Side-chain changes in a minibinder for a putative quinol monooxygenase

The target was a putative quinol monooxygenase from Reichenbachiella sp., or possibly one domain of it.

Target sequence: MKVAVIAKWTILPGKQTEAVTAINALAEKVKAAESGTLVYLPHEVNIESYNNPVPYDGEIVFYEVYQDQDAFDVHLYGPNGKDNPSGPFTDFLKQYSHLFLCNKNDGKPYMHVEALHLLSGFIREEKPHDV

Starting minibinder: SDEAYELVERYIDEGADPEIMLELLLILQRPGFLTLAQAVEIYRAYLADRVEQGKVSPEEAAEYMRAFFRKAKKRGLATPAELAAYEDDDDDDN

The two are predicted to dock like this:
Amino acid sequence: MKVAVIAKWTILPGKQTEAVTAINALAEKVKAAESGTLVYLPHEVNIESYNNPVPYDGEIVFYEVYQDQDAFDVHLYGPNGKDNPSGPFTDFLKQYSHLFLCNKNDGKPYMHVEALHLLSGFIREEKPHDV
Amino acid sequence: SDEAYELVERYIDEGADPEIMLELLLILQRPGFLTLAQAVEIYRAYLADRVEQGKVSPEEAAEYMRAFFRKAKKRGLATPAELAAYEDDDDDDN
Repeated sequence: MKVAVIAKWTILPGKQTEAVTAINALAEKVKAAESGTLVYLPHEVNIESYNNPVPYDGEIVFYEVYQDQDAFDVHLYGPNGKDNPSGPFTDFLKQYSHLFLCNKNDGKPYMHVEALHLLSGFIREEKPHDV
Repeated sequence: SDEAYELVERYIDEGADPEIMLELLLILQRPGFLTLAQAVEIYRAYLADRVEQGKVSPEEAAEYMRAFFRKAKKRGLATPAELAAYEDDDDDDN
């Protein structure tokens, strides 16, 4: 069963350009390394649209879809599991956690993570000849 | 928390401007690393120090403090009742 994920990160003030550059590079590395990661889309805040409450403009929201739970575990920890973490996400955390608001207990980024199963709905395909 | 105060001190030491400090102090409240009262105390002290150094005018400092409270309210970090306690501190300037 596919696993969808919403993950929210908080970029520290003044670190936006470096953090966004690192996030875009992470996405390319995930695309190259993780065939089980089907969707991996970082988003910045659209501050000009309706938001309630008004967000901090440095929030980043990832929308992710994994082919199954094992694929999500590989993204999080690498192929050798939780006790031997490796891979592009592990490397990103090691190198770039200082750009983000972190948990006070372990120095890892403070994240809201929601792992989800699809209930219902659709994805509309754009017609090939529409402009 | 001690980690939050250390981060704030690093930003001060690196010469962060008032808008950067404002955003830092607001985001530190979401996980509960600072209370609103702690963040206000820090921001007032930070702005007062910049006024003493001639980097911010007293009028600019007051404007930054008003912006801090507006953003705290818009972000759901403080209720109008919580904010009212700090409006009494501005009565002398009106």

All structures and binding effects described here were computed, and none was measured.

Carrying E23Q, P31E and K74Y, the predicted complex appeared less stable than with the starting design, which remained the current lead. Glu31 kept the proline's contacts with target Leu101 and Tyr110 and added a hydrogen bond to His112. However, Gln23 lost touch with target Tyr56, and Tyr74 lacked the backbone hydrogen bond that Lys74 had made to target Val54. These losses may have outweighed the gain.

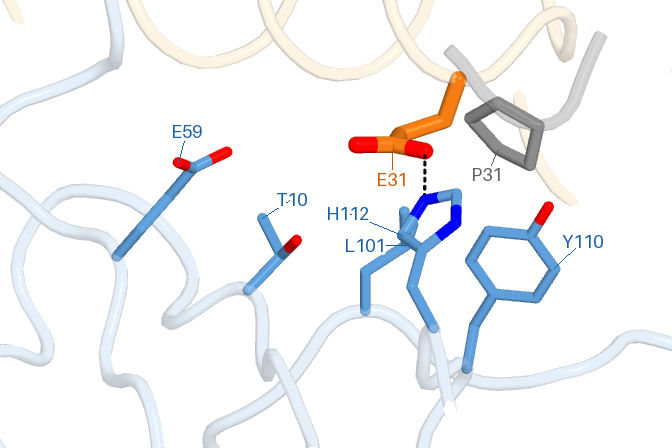
P31E near target Leu101, Tyr110 and His112, with the old side chain gray, the new one orange and target residues blue. In every panel, a dashed line is a polar contact in that particular model; the description keeps to bonds found in a majority of the models.

The model indicated impaired binding for R75I. In the binder's fourth helix, Arg75 had rested against target Tyr56, whereas isoleucine only grazed Val54 and Pro55. The neighboring Lys74 also lost its backbone bond to target Val54. A short, branched side chain probably could not replace arginine's long reach to the aromatic ring.

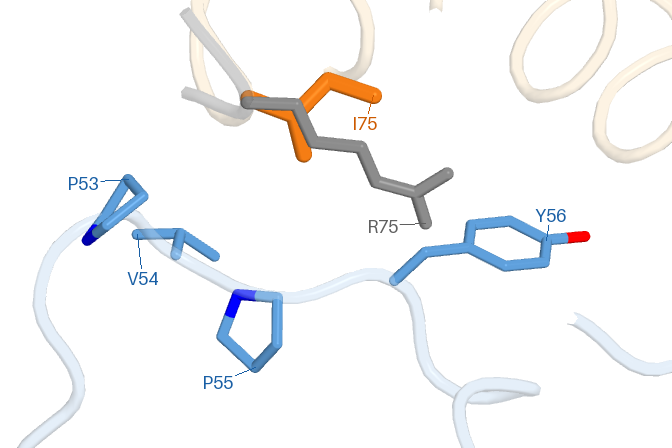
R75I beside target Val54, Pro55 and Tyr56.

In simulations, the S1R, L24Q, K74F mutant bound far less favorably than the current lead and had no reliable placement on the target. Binder Ser1 had only brushed target Lys104, but Leu24 had lain against Pro13 and Lys74 against Val54. A polar glutamine may have suited the nonpolar proline ring poorly, although the three changes could not be separated.

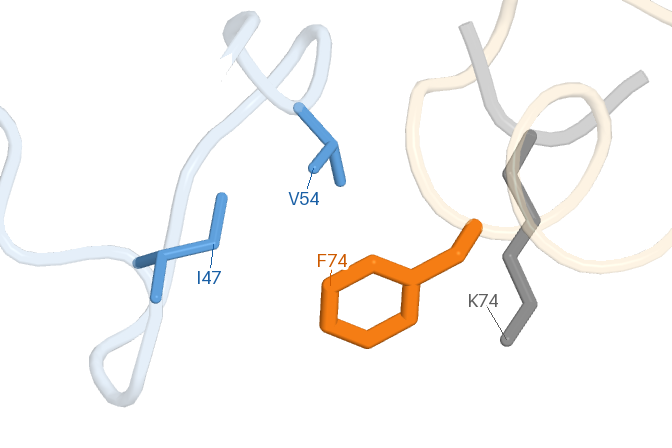
K74F with target Ile47 and Val54.

Together, I27V, F33M and K74R were predicted to be about neutral for affinity and were not kept. Val27, in the second helix, gave up target Leu12 and Pro13 but touched Leu101. Met33 made only faint contact with the target's Leu101 to Lys104 stretch, where phenylalanine had packed, and binder Tyr11 lost its packing on Pro13. Arg74, chemically close to lysine, preserved the backbone bond to target Val54.

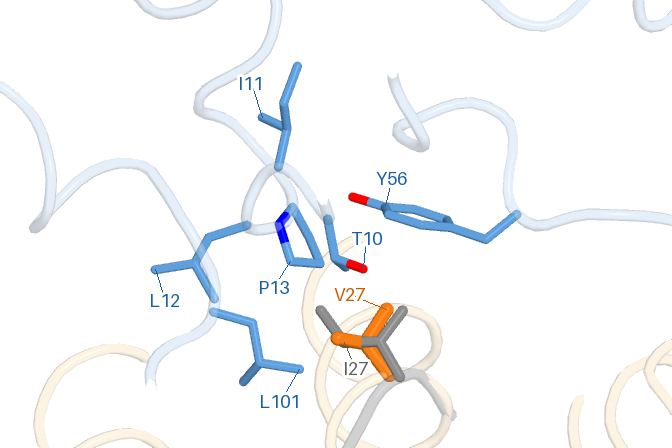
I27V among target Thr10, Leu12, Pro13, Tyr56 and Leu101.

I27V alone left predicted binding essentially unmoved, so the current lead stood. Valine again held target Thr10 and Tyr56 while trading Leu12 and Pro13 for Leu101. Both side chains are branched and hydrophobic, and the site apparently tolerated one carbon fewer.

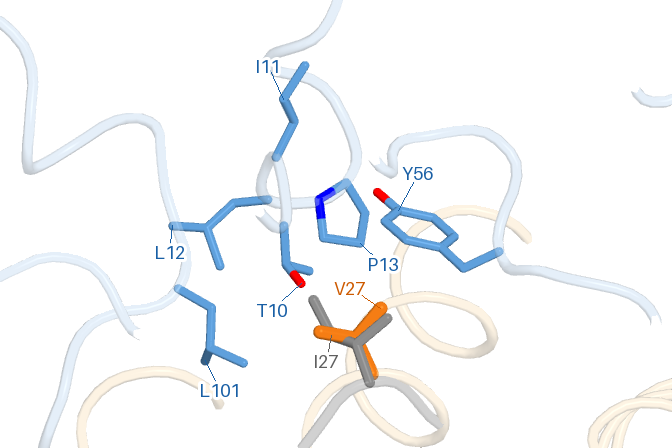
I27V with target Thr10, Leu12, Pro13, Tyr56 and Leu101.

With L7S, Y11K and P31L in place, the binder was predicted to fall far short of the current lead, and no dependable complex emerged. Leu7 had scarcely reached target Leu12, while Pro31 had sat against Leu101 and Tyr110. Tyr11, in the first helix, had both packed on target Pro13 and hydrogen-bonded to its backbone. Losing that double role was a plausible cause, though not an isolated one.

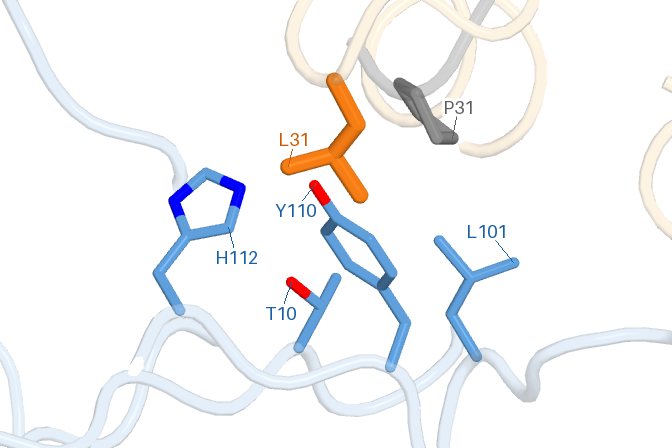
P31L near target Thr10, Leu101 and Tyr110.

Carrying P31H, the modelled complex appeared more stable, and this mutant became the current lead. Histidine, in the second helix, retained the contacts with target Leu101 and Tyr110, and it also packed against and hydrogen-bonded to the strand residue Thr10. Its ring can cover nonpolar surface while offering a polar nitrogen, which proline's side chain cannot do, and this probably explained the gain.

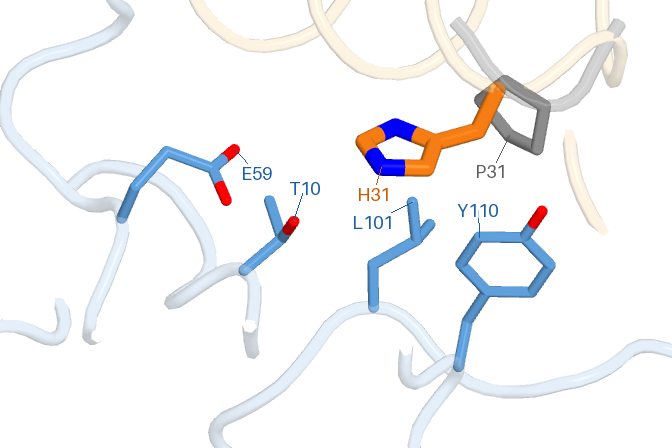
P31H with target Thr10, Leu101 and Tyr110.

For E3W, the model gave roughly unaltered binding, and the change was not adopted. Near the start of the first helix, Glu3 had made only light contact with target Lys104. Tryptophan packed against both Lys104 and Leu101, so the contacts alone did not explain the lack of benefit.

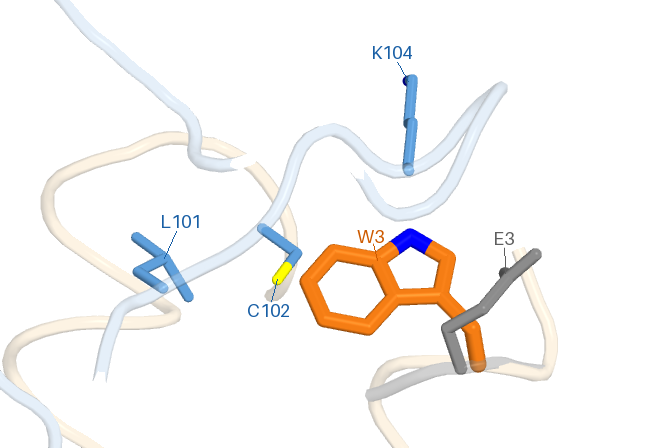
E3W beside target Leu101 and Lys104.

The S1Y, I20P, I27W mutant bound far less favorably in simulations, with no trustworthy pose. Ser1 had been peripheral, but binder Ile20 and Ile27 had both touched target Pro13. Proline may have disturbed the second helix, and tryptophan may have been too large for the space between target Thr10, Leu12 and Tyr56.

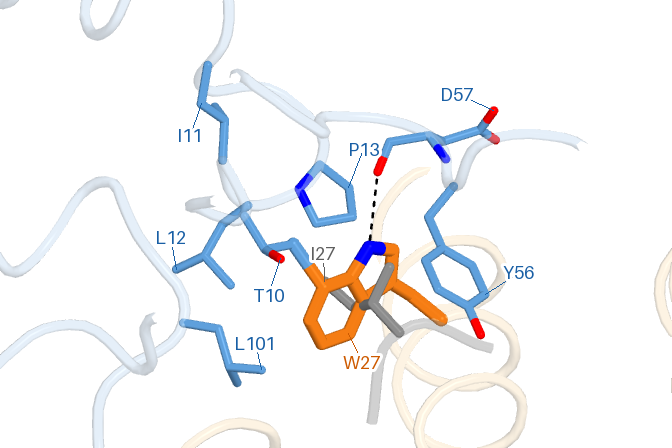
I27W among target Thr10, Leu12, Pro13 and Tyr56.

The combination of I27V, F33M and G76R was predicted to enhance affinity, and all three were carried forward in the current lead. Val27 kept target Thr10 and Tyr56 but left Leu12 and Pro13, while Met33 kept Leu101 but left Lys104. In the loop after the fourth helix, Gly76 had hardly reached target Pro53, whereas arginine packed against it and hydrogen-bonded to Asn52. Since I27V and F33M had earlier been part of a neutral mutant, Arg76 was the likeliest source of the gain, but it was never tested alone.

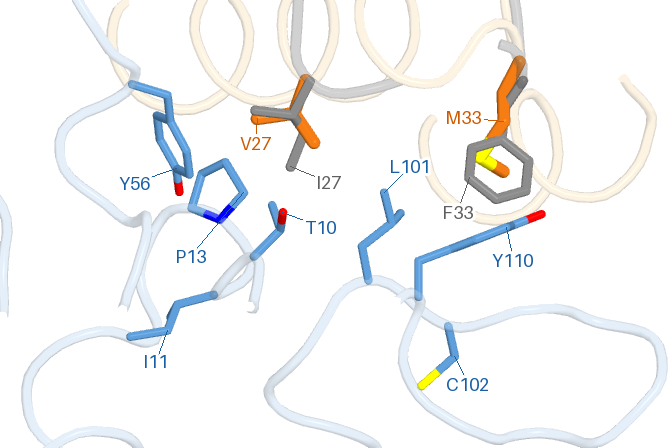
I27V and F33M near target Thr10, Tyr56 and Leu101.

Y11V severely impaired predicted binding. Valine made no lasting contact with the target, so both the packing on target Pro13 and the hydrogen bond to its backbone disappeared. This single change showed the importance of Tyr11, presumably because its ring supplied reach and a flat surface while its hydroxyl supplied the bond.

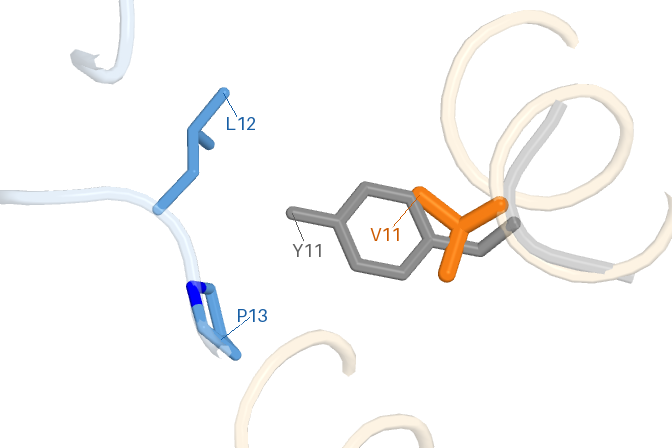
Y11V opposite target Leu12 and Pro13.

With I20F in place, the binder was expected to underperform the current lead by a wide margin, and its position on the target became uncertain. Ile20 had packed against target Pro13. Phenylalanine is also hydrophobic, so its larger, flatter shape was the likely problem, though there was no reliable structure to confirm crowding.

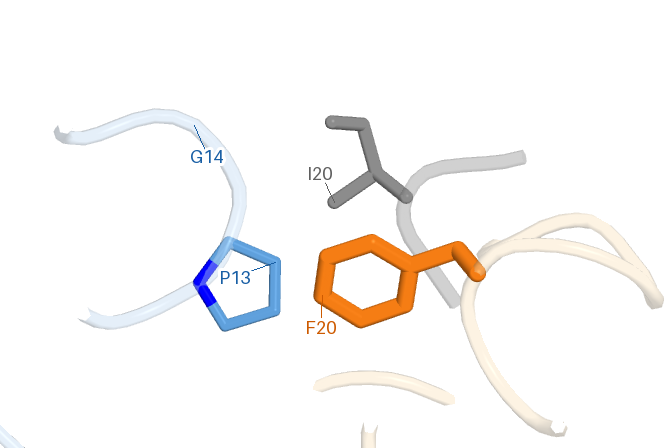
I20F beside target Pro13 and Gly14.

Carrying E3Q, Y11H and E23W, the computed complex appeared far less stable and had no well-defined arrangement. Glu3 had touched target Lys104, Tyr11 had held Pro13, and Glu23 had lain against Pro13 and Tyr56. Histidine may have been too short to replace tyrosine, and tryptophan may have crowded the same target loop, but neither effect was isolated.

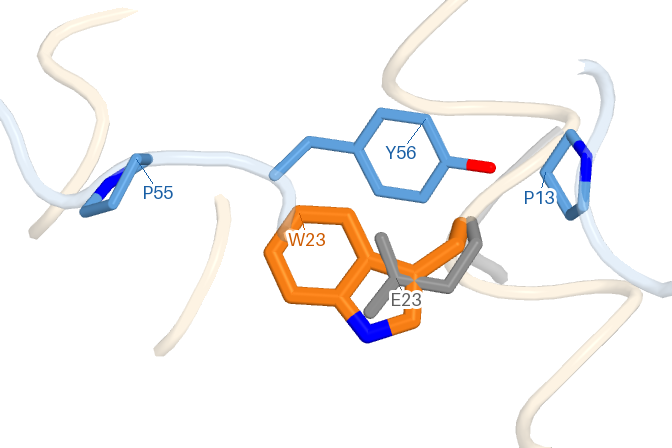
E23W near target Pro13, Pro55 and Tyr56.

The model indicated greatly impaired binding for E6D, Y11L and H31Y. Tyr31 preserved histidine's contacts, including the hydrogen bond to target Thr10, and also reached His112. Asp6 lost a marginal contact with target Lys104, and Leu11 only skimmed Pro13, without the hydrogen bond. Binder Arg10 gained a bond to the backbone of target His98 but came close to the like-charged Lys15. Given the Y11V result, losing Tyr11 was the most probable cause.

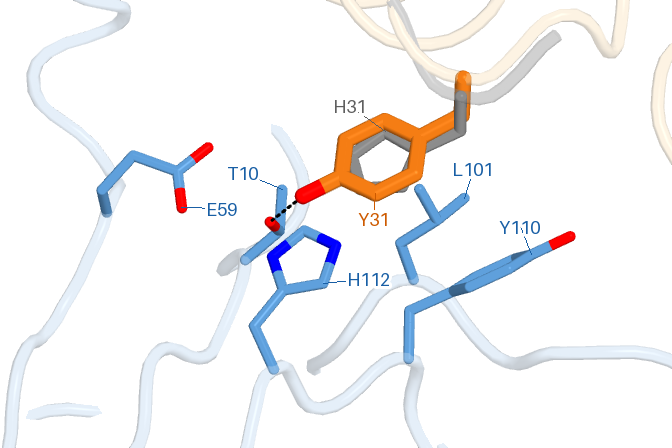
H31Y with target Thr10, Leu101, Tyr110 and His112.

In simulations, the D17T mutant bound about as favorably as the current lead and was not kept. Neither aspartate nor threonine at this binder loop position made sustained contact with the target, which probably explained why removing the charge mattered little.

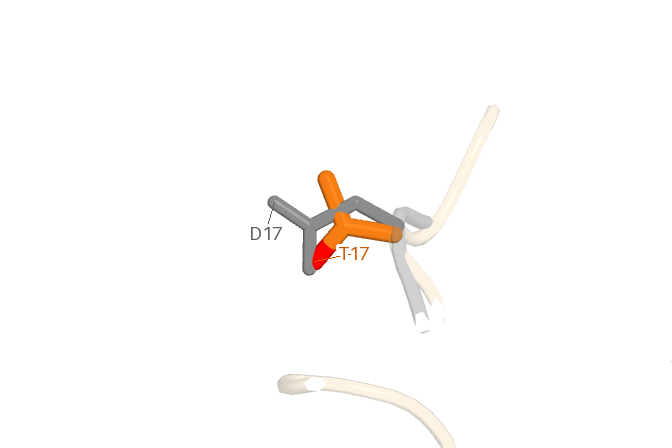
D17T, with no target residue close enough to be drawn.

L28G was predicted to reduce affinity. Leu28 had only brushed target Leu101, and glycine made no persistent contact. So small a loss did not readily explain the result. Glycine favors helices poorly and may have loosened the second helix, which carried much of the interface.

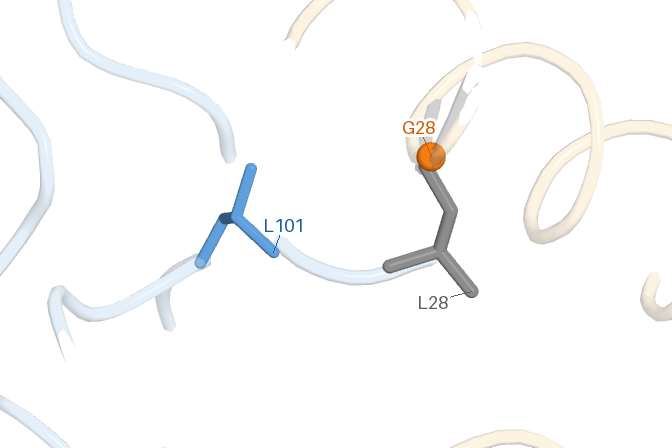
L28G near target Leu101.

The best design overall therefore combined P31H with I27V, F33M and G76R. It was predicted to bind far better than the starting design, with a confidently modelled interface that also included a salt bridge from binder Arg30 to target Glu59.

Final sequence: SDEAYELVERYIDEGADPEIMLELLLVLQRHGMLTLAQAVEIYRAYLADRVEQGKVSPEEAAEYMRAFFRKAKKRRLATPAELAAYEDDDDDDN

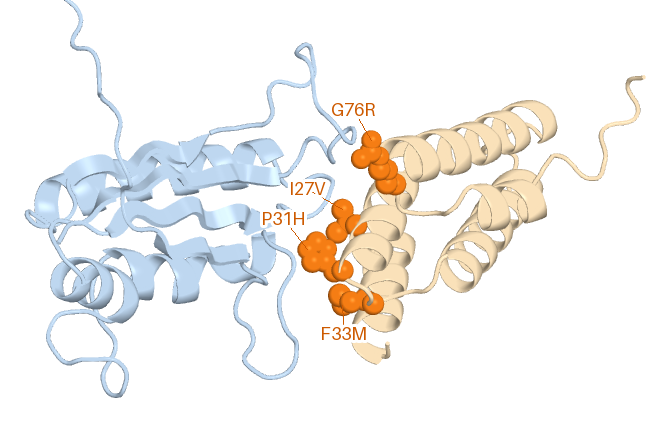
The final complex, with the target pale blue, the binder pale orange and side chains that differ from the start as orange spheres.

The predictions favored a close fit around target Pro13, with binder Tyr11 supplying a ring and a hydrogen bond, and Ile20, Leu24 and the side chain of Glu23 packing alongside. Position 27 accepted either isoleucine or valine against target Thr10 and Tyr56. At position 31, histidine was favored, apparently for joining nonpolar contact at target Leu101 and Tyr110 with a hydrogen bond to Thr10. Along the target loop from Asn52 to Tyr56, the favored pattern was long side chains: lysine or arginine at 74 with its backbone bond intact, arginine at 75 and probably arginine at 76. Positions 3, 17 and 33 seemed more forgiving. The predictions argued against replacing Tyr11, putting phenylalanine at 20, shortening Arg75 to isoleucine or placing glycine at 28 and, less certainly, against aromatic residues at 74.